# Refining a minibinder against NTF2-related export protein

The starting design is a 64-residue minibinder that lays four strands across the sheet of its target, NTF2-related export protein.

Target sequence: MASVDFKTYVDQACRAAEEFVNVYYTTMDKRRRLLSRLYMGTATLVWNGNAVSGQESLSEFFEMLPSSEFQINVVDCQPVHDEATPSQTTVLVVICGTVKFEGNKQRDFNQNFLLTAQASPSNTVWKIASDCFRFQDWAS

Starting design: GIRTIRIIRRLRRPLKKLPGYGYLETEYQIIKDEKGKKYILVTIIIRDYKNKKIKEFTDELPLN

Backbone model:
Amino acid sequence: MASVDFKTYVDQACRAAEEFVNVYYTTMDKRRRLLSRLYMGTATLVWNGNAVSGQESLSEFFEMLPSSEFQINVVDCQPVHDEATPSQTTVLVVICGTVKFEGNKQRDFNQNFLLTAQASPSNTVWKIASDCFRFQDWAS
Amino acid sequence: GIRTIRIIRRLRRPLKKLPGYGYLETEYQIIKDEKGKKYILVTIIIRDYKNKKIKEFTDELPLN
Repeated sequence: MASVDFKTYVDQACRAAEEFVNVYYTTMDKRRRLLSRLYMGTATLVWNGNAVSGQESLSEFFEMLPSSEFQINVVDCQPVHDEATPSQTTVLVVICGTVKFEGNKQRDFNQNFLLTAQASPSNTVWKIASDCFRFQDWAS
Repeated sequence: GIRTIRIIRRLRRPLKKLPGYGYLETEYQIIKDEKGKKYILVTIIIRDYKNKKIKEFTDELPLN
């Protein structure tokens, strides 16, 4: 209903985003084949500056990555103004942490999601509309 | 030319498990370039508990 105030709406969206993040990295580490299902069919990933677009390409890309162990240090989220995604409820999620890919040293990373809400008869389903992943070094 | 839709929100979150780090701040801008490409420019600032900037970086999230 239109009577839900903005603060309550933001709080609900951010709780959903935090739950989504837990599912995302569990899937990434434990059920890699299912990861692309968390993305919109039109989604684009930019991985260390390299763009991957479309469900099939995302699935192939994720399958090529080595096994991973992600650790999440912080998750921040905020709703995005309608100017960015007219007619869609969207949340910007910023994630920082560390990852170890098999055969490689542990790296710091940042990942940014644009999550969009998909209505369903029983609940809201969140999917990734846009994704940016980058290895980063934190200050010592 | 470039059309910038600037919407800046700063959210501070305590940094857990990272000694010496205090806060994460996130800003974003909505940008539409000359070719009609639309994206979000995200700026992430990490500050220590004394509010000193430790790290700042910017990345793009495509919208079309």

In the middle, binder L24, T26, Y28, I40, V42 and I44 cover a largely nonpolar patch formed by target V74, V80, L92, V94, C96 and L114. On either side, binder R13 and D59 form salt bridges with target D76 and R134, respectively. All structures and binding outcomes here are computed predictions, not measurements.

## 1. L11S and L18K

The binder takes two mutations, L11S and L18K, and the predicted outcome is improved binding. On the first strand, leucine 11 lies against target D76 and Q78, whereas serine hydrogen-bonds to D76. In the following loop, residue 18 trades contact with target N73 for a salt bridge to target D108.

Both put a polar partner beside an acid, which plausibly helps, but this variant cannot separate their contributions. Both enter the baseline.

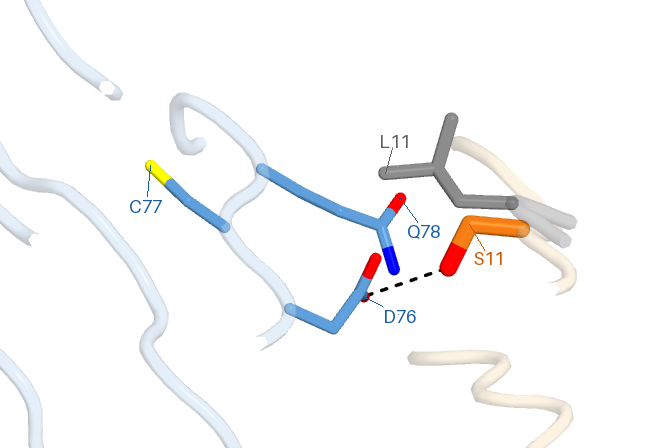
L11S beside target D76 and Q78, with the old side chain gray, the new one orange and target residues blue. Each close-up shows one of several predicted models, with close polar atoms joined by dashes; the discussion ignores those that don't recur across predictions.

## 2. I30V

Next to the baseline, the I30V variant is predicted to bind about equally well. Either side chain reaches target A84 from the second strand, so the extra carbon seems dispensable. I30 stays.

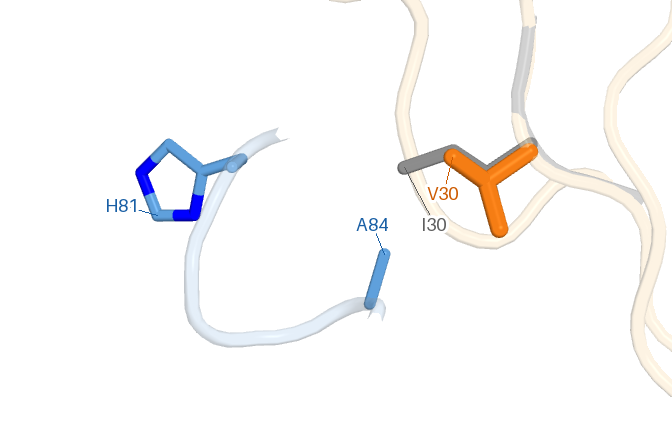
I30V with target H81 and A84.

## 3. T26I

The computed effect of T26I on binding is unfavorable. This second-strand residue keeps its contact with target V94 and now also presses on target D76, while binder Y28 loses a hydrogen bond to the backbone of target H81. A larger, wholly nonpolar group probably sits poorly beside the carboxylate and disturbs its neighbors. Threonine is retained.

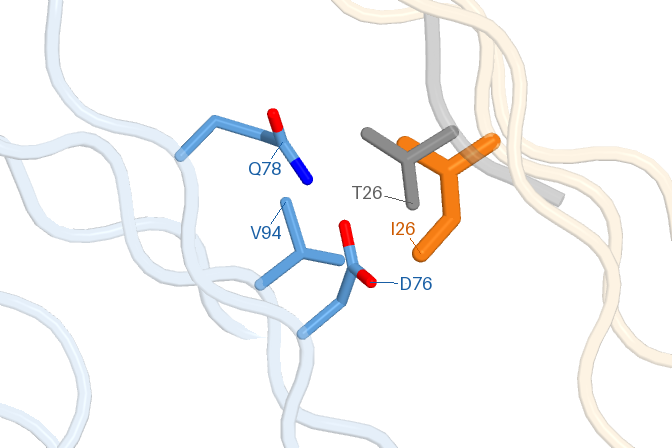
T26I among target D76, Q78 and V94.

## 4. V42R and P62K

V42R and P62K go in together, and predicted binding declines. On the third strand, arginine keeps valine's contact with target L92, adding a salt bridge to target D76 and a hydrogen bond to target Q78. On the fourth, lysine preserves proline's backbone hydrogen bond to target S130.

Burying a bulky charge may cost more than the new bonds repay, and binder K38 loses its hydrogen bond to target A84. Neither mutation can be blamed alone, and neither is kept.

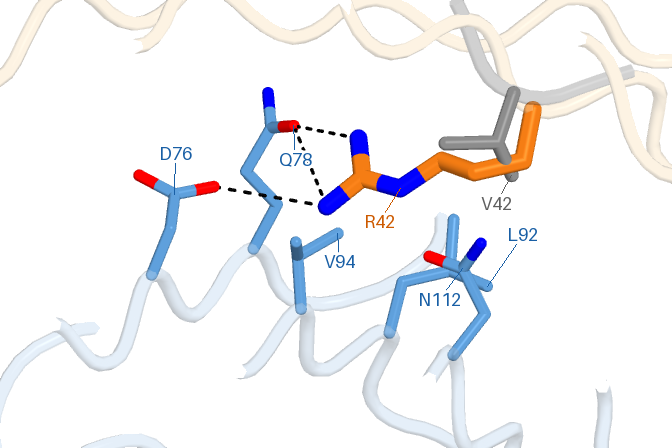
V42R with target D76, Q78 and L92.

## 5. E60L

Compared with the baseline, E60L is expected to bind about as well. The fourth-strand glutamate only grazes target C132, and leucine finds no consistent partner, so the added hydrophobic surface apparently goes unused. The baseline stands.

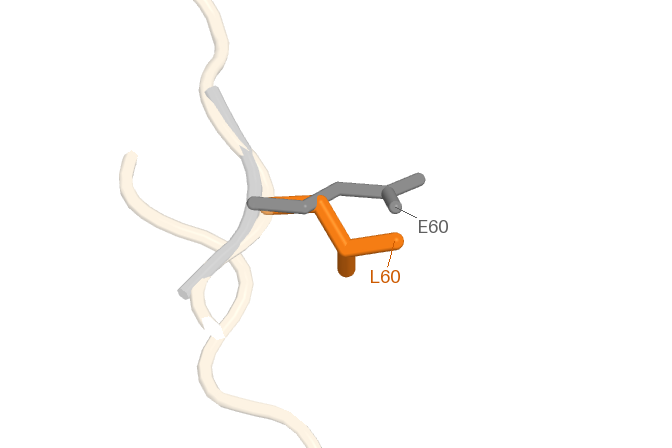
E60L, with no target residue near enough to draw.

## 6. L24D

The predicted effect of L24D on binding is strongly unfavorable. Leucine rests on target V74 and C96 from the second strand. With aspartate, the binder cannot be placed reliably, so there are no new contacts to interpret. The likely problem is a charge forced against a nonpolar patch, with target D76 nearby. L24 stays.

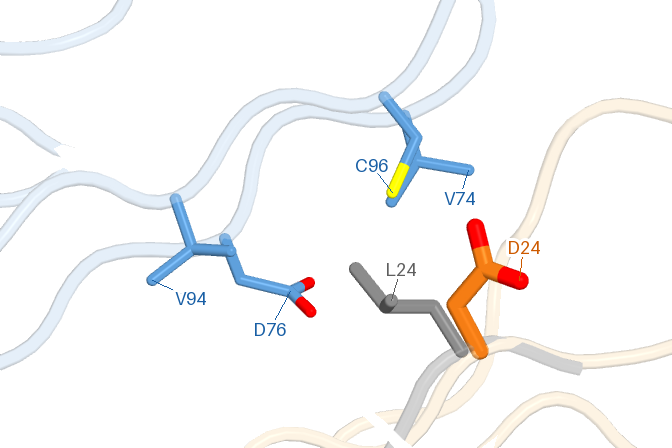
L24D with target V74, D76, V94 and C96.

## 7. L15I

The next mutation is L15I, and the modeled result is better binding. Both isomers contact target V74 from the loop, so that contact does not explain the gain. Binder Y21 picks up hydrogen bonds to target D108 and Q136, perhaps because the beta-branched residue resettles the loop. I15 joins the baseline.

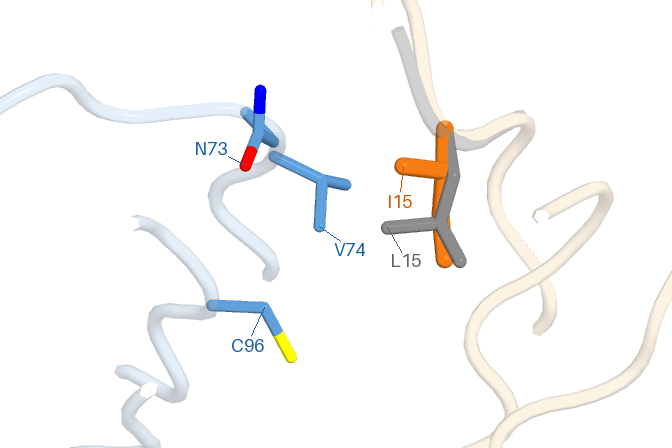
L15I near target N73, V74 and C96.

## 8. I46L

Against this baseline, the I46L variant is predicted to bind better. Isoleucine sits against target C96 from the third strand, while leucine merely brushes target C96 and Q136. The benefit may be indirect: binder K55 gains a salt bridge to target D108 and a hydrogen bond to target Q136 as binder Y21 loses its bonds to both. L46 is carried forward.

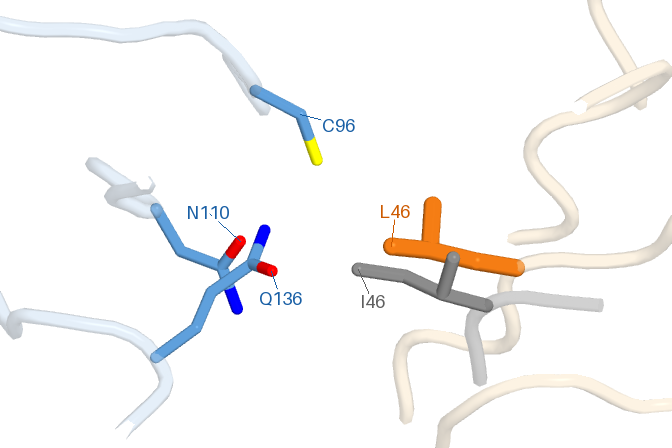
I46L with target C96, N110 and Q136.

## 9. S11L

S11L restores the starting residue, and its computed effect on binding is strongly unfavorable. Serine's hydrogen bond to target D76 and contact with target Q78 disappear, and leucine meets target V10 instead. This isolates position 11 and suggests that, in the present background, a small hydroxyl suits the polar site much better than a hydrocarbon does. S11 remains.

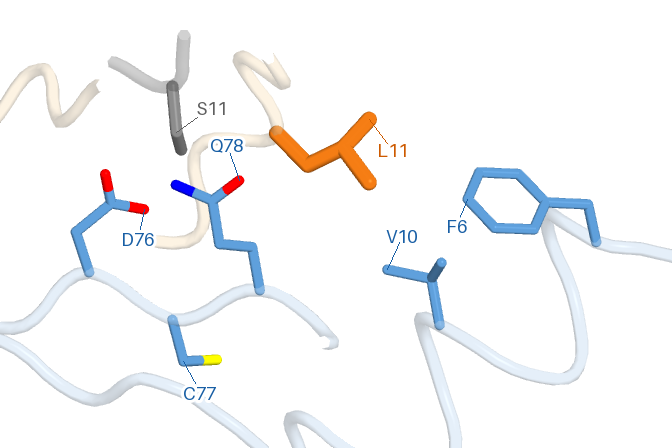
S11L with target V10, D76 and Q78.

## 10. P62R

The binder receives P62R, and predicted binding is essentially unchanged. The hydrogen bond to target S130 survives, as it does with lysine. It comes from the binder's backbone, which probably explains the tolerance. Proline stays.

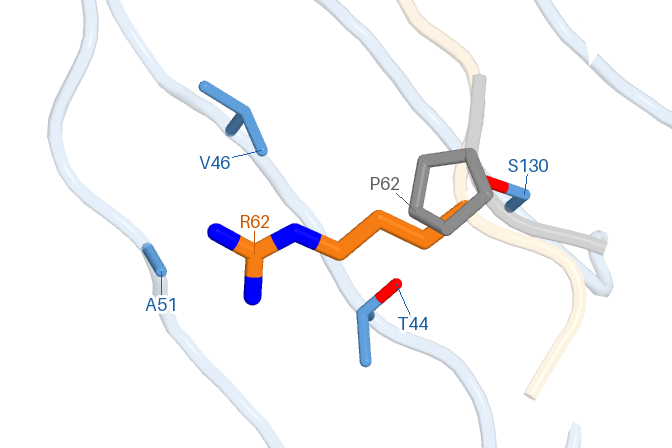
P62R near target T44, V46 and S130.

## 11. D59E

Relative to the baseline, D59E is modeled as binding about equally well. The longer fourth-strand acid keeps the contact with target C132 and the salt bridge to target R134, and also lies against that arginine. The extra reach brings no evident advantage, and D59 is retained.

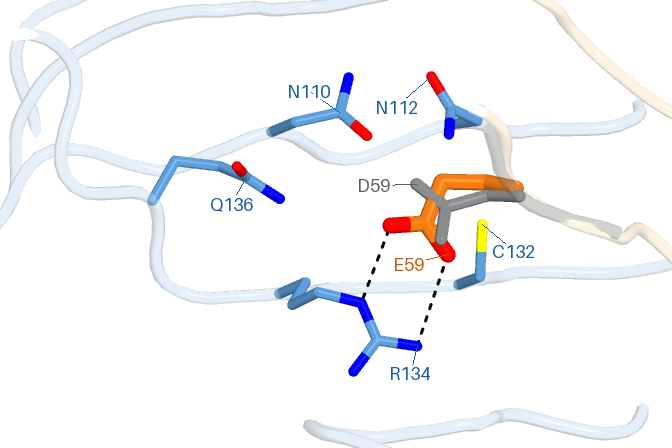
D59E beside target C132 and R134.

## 12. Y28N

For Y28N, the predicted effect on binding is unfavorable. From the second strand, tyrosine spreads over target Q78, V80 and L92 and hydrogen-bonds to the target backbone at P79 and H81. Asparagine bonds to target Q78 and still touches L92, but appears too short to cover the patch and reach that backbone. Y28 stays.

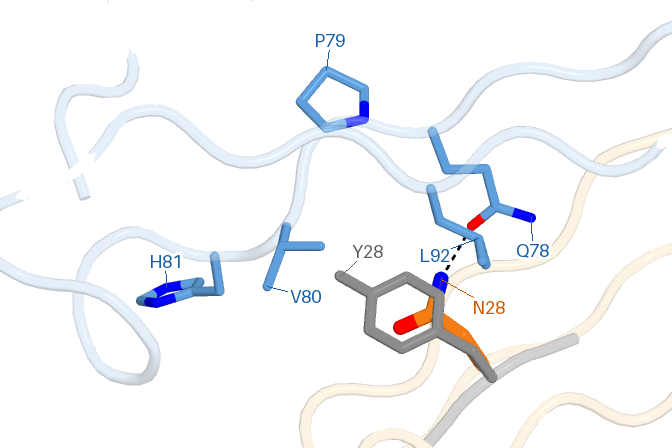
Y28N with target Q78, P79, V80, H81 and L92.

## 13. I40L and L46T

Two third-strand mutations, I40L and L46T, are made together, and computed binding declines. Residue 40 holds on to target V80 but loses target L114, while threonine gives up residue 46's light contacts. Binder K55 also lets go of target D108 and Q136. Poorer packing at either site could be responsible, and both mutations are dropped.

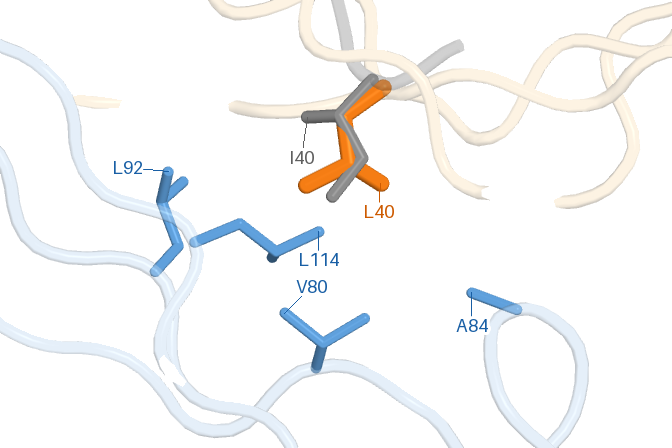
I40L among target V80, L92 and L114.

## 14. D59F

Set beside the baseline, the D59F variant is predicted to bind about as well. The salt bridge to target R134 goes, but the ring spreads across target N110, N112, C132 and R134. Broader packing plausibly offsets the lost charge pair. Aspartate stays.

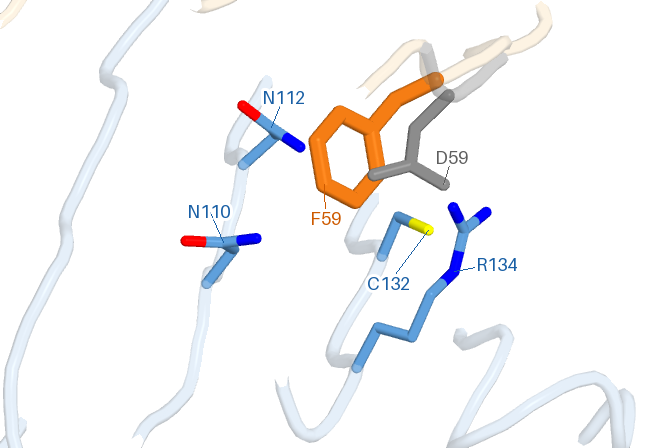
D59F with target N110, N112, C132 and R134.

## 15. R9S

The expected effect of R9S on binding is neutral. The first-strand arginine only skims target Q78, while serine hydrogen-bonds to it. Such a bond may be worth little more than the bonds to water it replaces. R9 is kept.

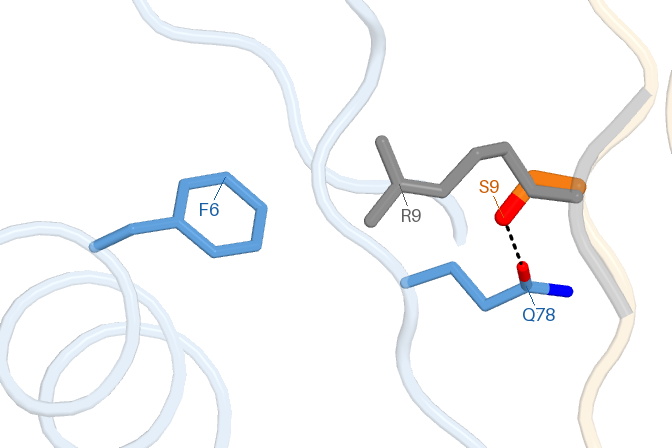
R9S near target F6 and Q78.

## 16. I7V

The binder takes I7V, with no appreciable change in predicted binding. Shortening this loop residue removes its contact with target H81, which therefore seems to contribute little. The baseline is unchanged.

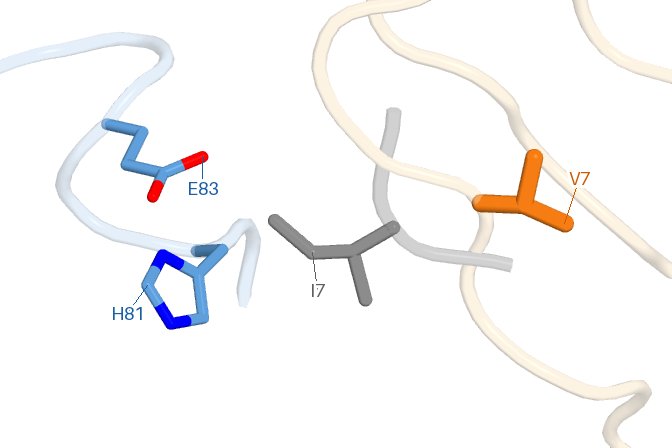
I7V near target H81 and E83.

## What this target wants from a binder

The best design carries L11S, L15I, L18K and I46L. Its interface is modeled with confidence, and it is predicted to bind far better than the starting design.

Final sequence: GIRTIRIIRRSRRPIKKKPGYGYLETEYQIIKDEKGKKYILVTIILRDYKNKKIKEFTDELPLN

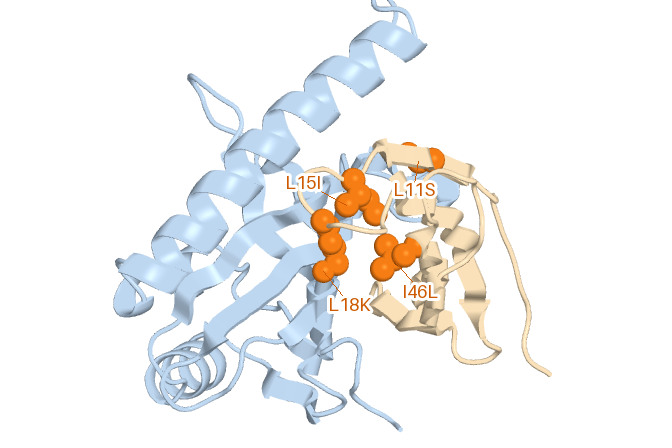
The whole final complex, with the target pale blue, the binder pale orange and side chains that differ from the start as orange spheres.

The predictions favor a nonpolar center on the binder: leucine at 24 against target V74, with I40, V42 and I44 over target V80, L114, L92 and V94. They favor tyrosine at 28, which combines packing with hydrogen bonds to the target backbone. Shape matters even between isomers, with isoleucine preferred at binder position 15 and leucine at 46.

Near the target's acids, the predictions favor polar partners. Binder S11, R13 and T26 lie around target D76, and binder K18 and K55 pair with target D108, although the separate contributions of these salt bridges are untested. Binder positions 7, 9, 30, 59, 60 and 62 tolerate the single substitutions tried, without a predicted gain.

In the models, the changes most worth avoiding are aspartate at 24 and leucine at 11, followed by isoleucine at 26, asparagine at 28, and the pairs V42R with P62K and I40L with L46T. Added contacts alone do not ensure better predicted binding, and matching each side chain's size and polarity to the surface it faces appears to matter more.